# Side-chain changes in a minibinder against a MerR family regulator

The starting design was a helical minibinder of 64 residues, modelled against a MerR family transcriptional regulator from Pseudomonadota. Every structure and binding effect described here was computed, not measured.

Target sequence: MPESSVHGLTIGALAARTGVHLETIRYYERIGLVPLPSRSPAGHRRYDAEAIRRLTFVRRCRELGFPLESIGAMLGLVDRQAVTCSEVQTIVRHHLTEVRAKLADLERLDRALSGMLSACPGDDRPDCPILDALMRPDANGPGC

Starting binder sequence: DERFEEFIDLYEADPDAVLAKFDGEEAEKIAKFFGDEEEDDAFFDSMSPEEQDAFYEMFLAAVA

Co-folded model of the target and the binder:
């Protein structure tokens, strides 16, 4: 049976179901990332299957490193019911560009650290080329 | 924006360190906001939208 035809979820149940902290759910509602829920006669928040789907989407996008602004843009497209694959692709391509820039930065760090280790004999000698290179007063980084 | 998510992560890791950044009245409000997963948002819902915004701004100022 659909959950919305039974009782609807409390905010605590939604948090447990989606793995999103209850406090984060409240924040997402306040900033408009997800819509405000319906209320019970007693005034308590009640969430349906659409809330579960929307919050799960937000969580998955956050896991991929999308900033909240990009997630909001994607949800805005979906909410207009005229979303095209190319509009979403534009947002994803921009994020991929940002991810690739970070990857390139990490690859530079990897090469620098690997080079330092290659210069070190790994024994108990009193001089250490790694420390010498890092302690140079004119260096802005580990390179030349 | 992502600062609130970072704040939650910091609070979950070390609540006492986060609370030490606030005065006693503010710290009590923050602890109440985080403190009861069984709560149906009675504390938060008692605030007007403007009070909620000011409450979030208090957190974000402490993270900055």

Four binder helices met the target. From helix 1, Glu2 and Glu5 lay against target Arg62, Phe4 against target Tyr27, and Ile8 and Glu12 near target His21 and Glu23. Helix 3 set Phe33 and Phe34 against that same glutamate. Helix 4 presented Asp41 and Asp45 to a cluster of target arginines, Arg26, Arg39 and Arg45, while helix 5 gathered Pro49, Gln52, Asp53 and Tyr56 around target Arg30.

Each variant made one substitution in the binder and was compared with the current lead, the best design up to that point.

## p.Glu5Gln

Glu5, in binder helix 1, formed a hydrogen bond with target Tyr28 and a salt bridge with target Arg62, packing against both. The predicted binding verdict for p.Glu5Gln: worsened.

The variant had no reliable pose from which to read new contacts. Glutamine keeps the shape of glutamate but lacks its charge, so loss of the salt bridge was a likely cause. Glu5 stayed.

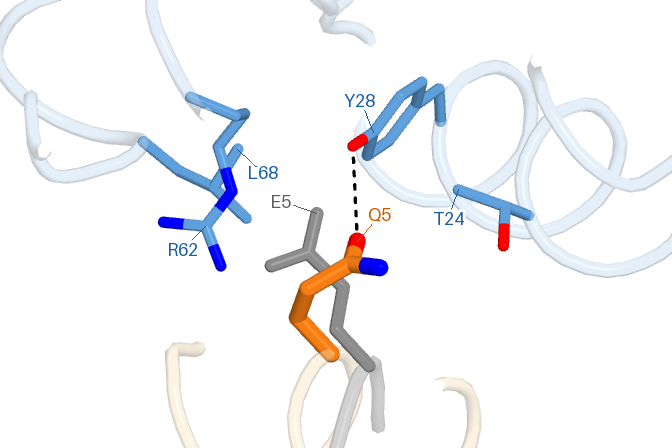
Close-up of p.Glu5Gln, with the old side chain in gray, the new one in orange, and target Thr24, Tyr28, Arg62 and Leu68 in blue. Only one of the repeated predictions is pictured each time, with dashes for its possible hydrogen bonds; the description keeps to bonds found in a majority of the models.

## p.Glu12Tyr

Farther along helix 1, binder Glu12 rested on target His21, close to the negative charge of target Glu23. The computed verdict on p.Glu12Tyr was improved binding.

Tyrosine lay against both target residues and made a hydrogen bond to Glu23. It probably helped by replacing a repulsion between two acids with a polar contact and a broad ring for packing. This variant became the current lead.

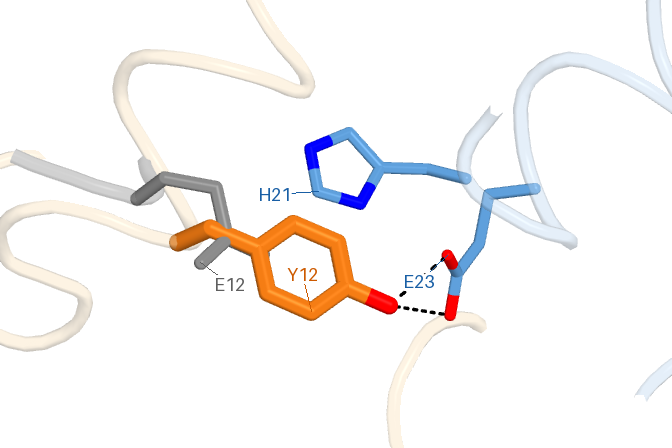
The p.Glu12Tyr substitution beside target His21 and Glu23.

## p.Tyr56Arg

In binder helix 5, Tyr56 leaned against target Tyr27 and Arg30. Modelling p.Tyr56Arg suggested far poorer binding to the target.

The variant could not be placed with confidence. Plausibly, it gave up useful aromatic packing while bringing a positive charge next to target Arg30. The lead kept Tyr56.

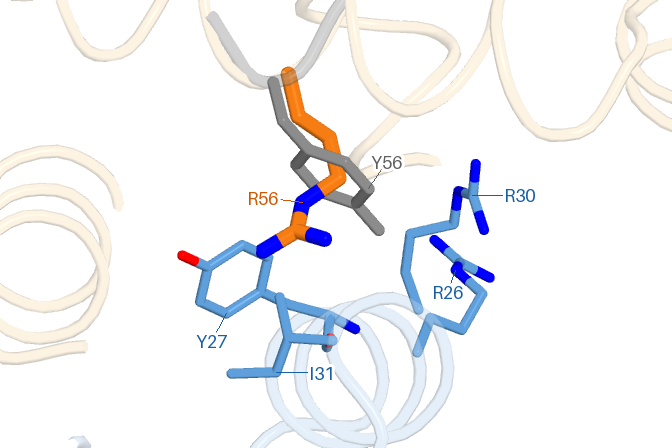
The p.Tyr56Arg variant laid onto the earlier design's pose, with target Arg26, Tyr27, Arg30 and Ile31.

## p.Asp36Glu

Asp36 sat in a binder loop and only grazed target Arg26. Lengthening it through p.Asp36Glu was predicted to be roughly binding-neutral.

Glutamate reached far enough to form a salt bridge with that arginine, and binder Glu38 gained a hydrogen bond and packing with target Thr10. The added contacts did not explain the flat result, although exposed salt bridges often contribute little because water competes for both charges. The substitution was not kept.

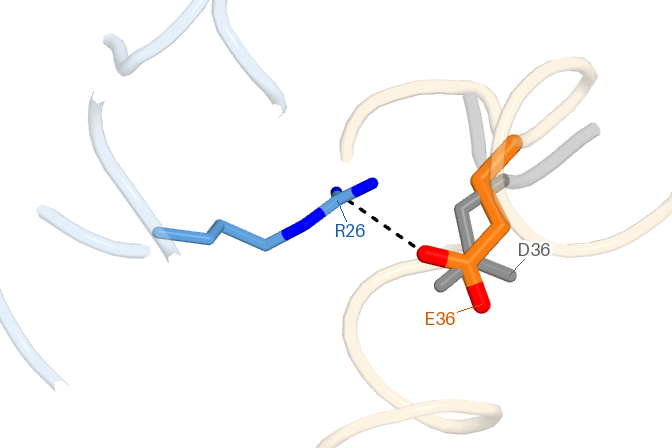
The p.Asp36Glu substitution near target Arg26.

## p.Tyr12Ile

The current lead's Tyr12 covered target His21 and Glu23, with a hydrogen bond to the latter. Basically, p.Tyr12Ile pushed predicted binding downward.

No dependable pose emerged. Isoleucine has neither a ring nor a hydroxyl, so the result suggested that tyrosine offered more than the mere absence of a negative charge. Tyr12 was retained.

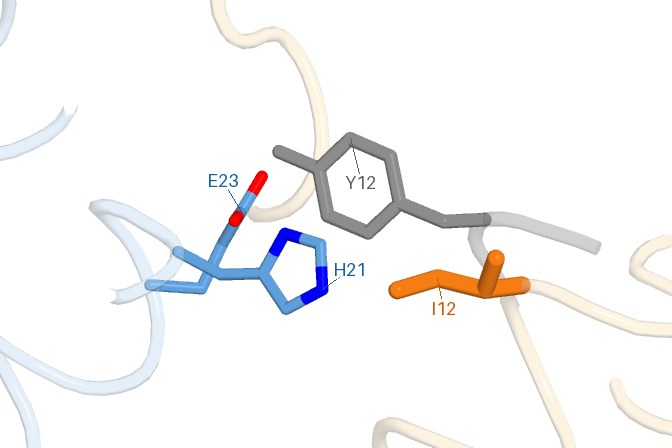
The p.Tyr12Ile substitution with target His21 and Glu23.

## p.Glu5Met

Binder Glu5 still linked target Tyr28 and Arg62 through its hydrogen bond and salt bridge. In the prediction, p.Glu5Met rendered the binder less sticky toward the target.

The new contacts were uncertain. Methionine is long and flexible but, like glutamine, uncharged, and together the two variants pointed to a need for the carboxylate. The lead was unchanged.

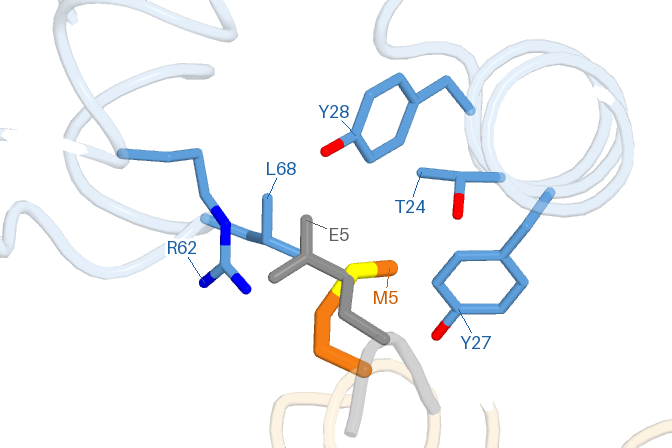
The p.Glu5Met substitution among target Thr24, Tyr27, Tyr28, Arg62 and Leu68.

## p.Asp40Gly

Asp40, in binder helix 4, made only glancing contact with target His44. The computed binding verdict for p.Asp40Gly: improved.

Glycine itself just brushed target Arg26, but binder Glu37 gained packing against target Ile11. Glycine usually destabilizes a helix, and its own contacts did not explain the gain. Removing the side chain may have let this stretch settle differently, or eased repulsion within a run of acidic binder residues. The variant became the current lead, carrying Tyr12 and Gly40.

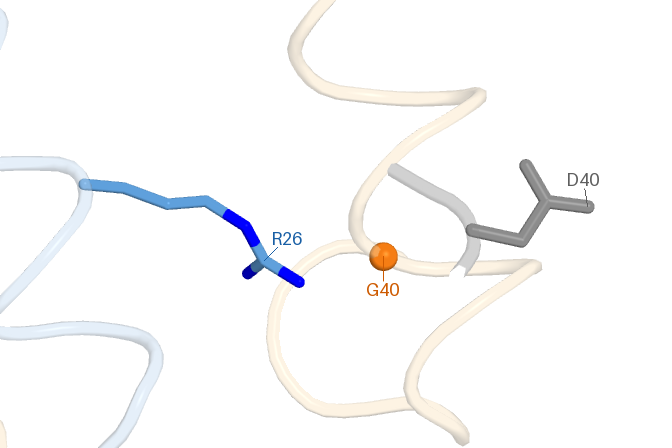
The p.Asp40Gly substitution near target Arg26, with the earlier binder laid onto the variant's pose.

## p.Glu37Ser

In the current lead, Glu37 of helix 4 lay against target Ile11 and Leu22. The verdict on p.Glu37Ser was greatly reduced predicted binding.

Without a trustworthy pose, the cause remained open. Glutamate has a short hydrocarbon stem that can rest on nonpolar neighbors, and serine may have been too small to reach them. Glu37 stayed.

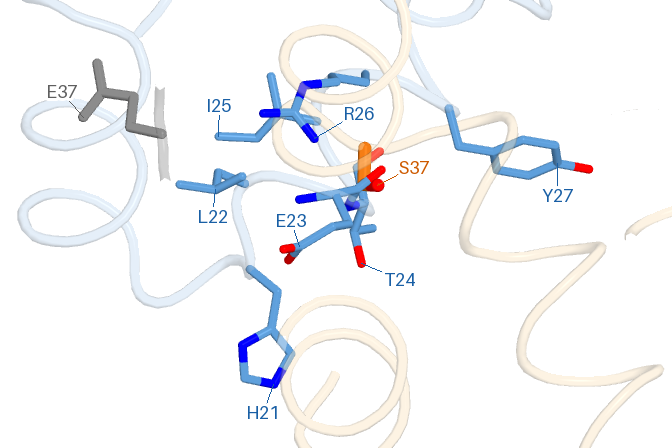
The p.Glu37Ser variant laid onto the earlier design's pose, with target residues His21 through Tyr27.

## p.Asp41Gln

Also in helix 4, binder Asp41 formed salt bridges with both Arg26 and Arg45 of the target. Modelling p.Asp41Gln suggested much poorer binding.

How the variant sat on the target was unresolved. A neutral amide can accept hydrogen bonds but cannot offset the charge of two arginines, which probably contributed to the drop. The aspartate was kept.

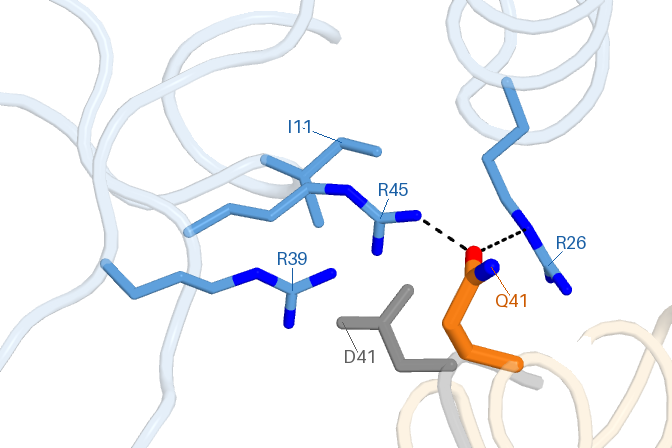
The p.Asp41Gln substitution with target Ile11, Arg26, Arg39 and Arg45.

## p.Phe33Arg

Phe33, in binder helix 3, pressed against target Glu23 and used its backbone to hydrogen-bond with target Arg26. Here p.Phe33Arg was a large loss for predicted binding.

Arginine touched both residues and formed a salt bridge with target Glu23, but its charge sat close to that of target Arg26. Binder Tyr12 lost its hydrogen bond to target Glu23, while target Arg30 lost its hydrogen bond to the binder's Pro49 backbone and its packing with binder Gln52. The repulsion and wider disruption apparently outweighed the new bridge, and Phe33 remained.

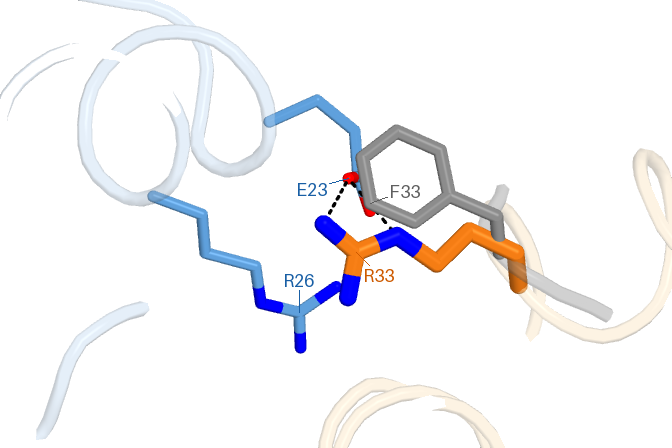
The p.Phe33Arg substitution beside target Glu23 and Arg26.

## p.Tyr12Ile alongside Gly40

With Gly40 now in the binder, Tyr12 still lay on target His21 and Glu23 and hydrogen-bonded to the glutamate. On this background, p.Tyr12Ile again pushed computed binding downward.

This time the contacts could be read: isoleucine touched target His21 but had neither packing nor a hydrogen bond with target Glu23. That supported the idea that tyrosine's value lay in engaging both residues. The lead kept it.

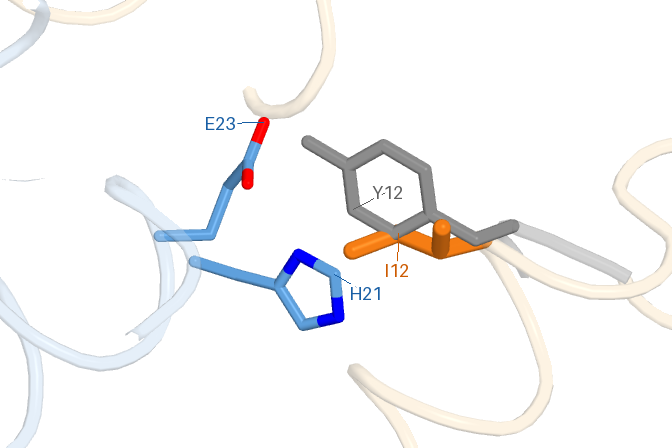
The p.Tyr12Ile substitution next to target His21 and Glu23.

## p.Phe34Arg

Phe34, in binder helix 3, also rested against target Glu23. As modelled, p.Phe34Arg made the binder less sticky toward the target.

Arginine kept that contact and added a salt bridge to it. Elsewhere, binder Glu37 gained a hydrogen bond to target Thr10, binder Tyr56 gained one to the backbone of target Tyr27, and binder Glu38 met target His44. Only the packing of binder Ile8 against target Thr24 disappeared.

These contacts did not readily explain the decline. The phenyl ring may have supported the binder's own fold in a way arginine could not. The variant was set aside.

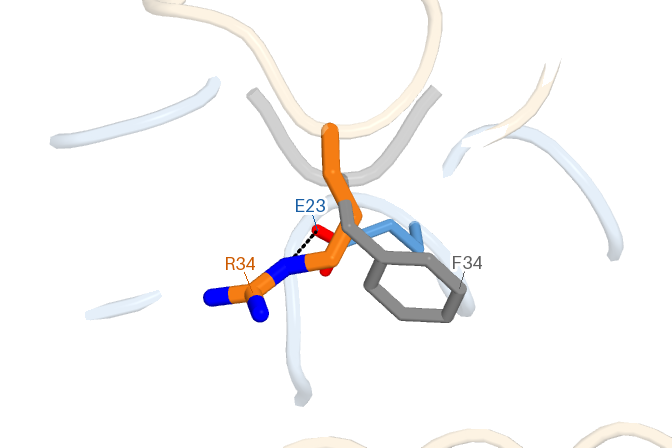
The p.Phe34Arg substitution beside target Glu23.

## p.Phe4Met

Near the start of binder helix 1, Phe4 lay against the ring of target Tyr27. The predicted binding verdict for p.Phe4Met: improved.

Methionine touched the same tyrosine, so no new partner accounted for the gain. Its flexible, sulfur-containing side chain may simply have fitted the ring better than a rigid phenyl group did. Met4 joined Tyr12 and Gly40 in the current lead.

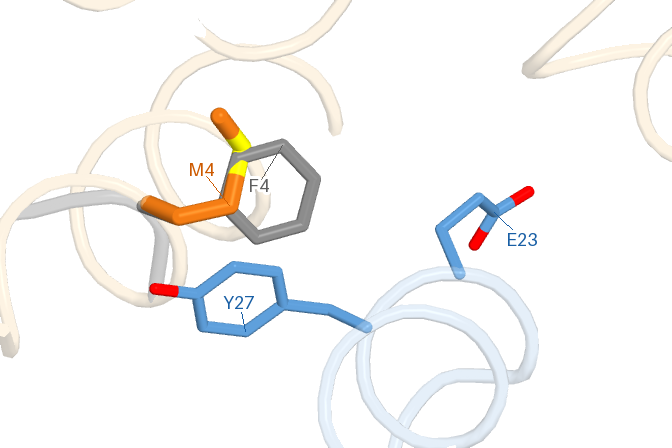
The p.Phe4Met substitution with target Glu23 and Tyr27.

## p.Phe33Trp

Binder Phe33 still had its ring against target Glu23 and its backbone hydrogen-bonded to target Arg26. The modelled verdict on p.Phe33Trp was reduced binding.

Tryptophan preserved both contacts, but a hydrogen bond that the lead made between binder Asp9 and target His21 was lost. The larger ring may have nudged binder helix 1, which had also lost a hydrogen bond when arginine occupied this position. Phenylalanine stayed.

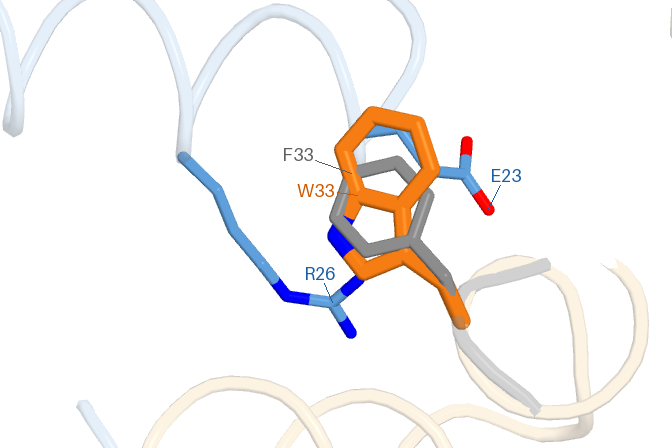
The p.Phe33Trp substitution near target Glu23 and Arg26.

## p.Asp41Tyr

The current lead's Asp41 paired its negative charge with target Arg26 and Arg45. Calculations on p.Asp41Tyr suggested poorer binding to the target.

Tyrosine lay along both arginines and reached target Ile11, but the salt bridges were gone. As with glutamine, the missing charge was the likely problem, though the ring's packing may have softened the loss. The substitution was not carried forward.

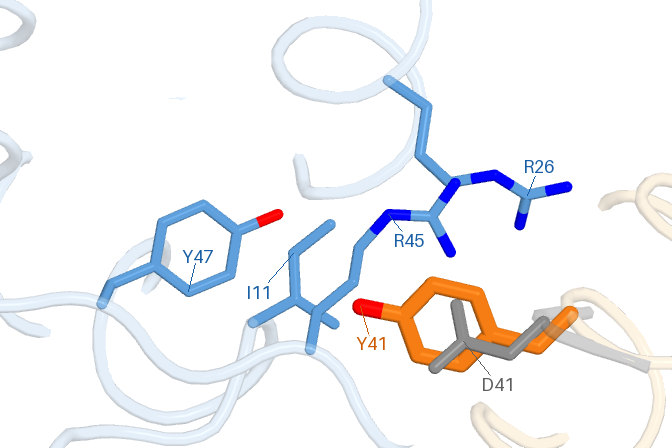
The p.Asp41Tyr substitution among target Ile11, Arg26, Arg45 and Tyr47.

## p.Asp36Gly

In the current lead, loop residue Asp36 had no consistent contact with the target. Removing its side chain through p.Asp36Gly was about neutral for computed binding.

The glycine backbone made a hydrogen bond with target Arg26, and binder Glu37 gained contact with target Thr10. As with glutamate at this position, extra contacts brought no clear benefit, suggesting a tolerant site. Asp36 remained.

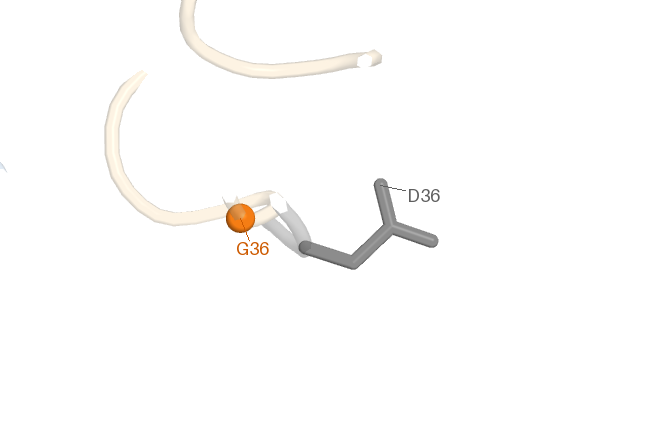
Close-up of p.Asp36Gly, with no target residue near enough to be drawn.

## The design with p.Phe4Met, p.Glu12Tyr and p.Asp40Gly

The best design overall carried these three substitutions. Its predicted binding was far better than that of the starting design, and its interface was modelled with confidence.

Final binder sequence: DERMEEFIDLYYADPDAVLAKFDGEEAEKIAKFFGDEEEGDAFFDSMSPEEQDAFYEMFLAAVA

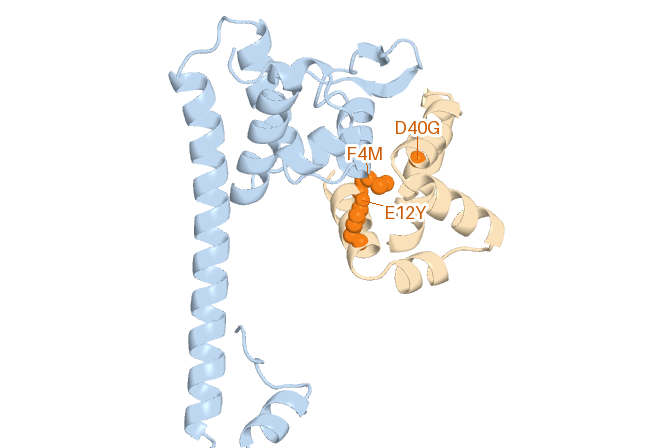
The whole final complex, with the target in pale blue, the binder in pale orange, and the changes at binder positions 4, 12 and 40 as orange spheres.

## What this target wants from a binder

The predictions favored acidic side chains opposite the target's arginines. Binder Glu5 paired with target Arg62, and binder Asp41 with target Arg26 and Arg45, and every neutral replacement tried at those positions fared worse. Binder Asp45 and Asp53 made similar salt bridges but were not varied.

Around target His21 and Glu23, the models preferred uncharged aromatic residues: tyrosine at binder position 12, for packing and a hydrogen bond, and phenylalanine at 33 and 34. Target Tyr27 was best served by flexible methionine at binder position 4 and a tyrosine ring at 56. In binder helix 4, glutamate at 37 reached target Ile11, and glycine was preferred to aspartate at 40, perhaps for indirect reasons.

The predictions argued against an acid or isoleucine at binder position 12, tryptophan at 33, serine at 37, and arginine at 33, 34 or 56. Loop position 36 offered little to gain. Extra contacts alone were a poor guide, since new salt bridges at binder positions 33, 34 and 36 all came without any improvement in predicted binding.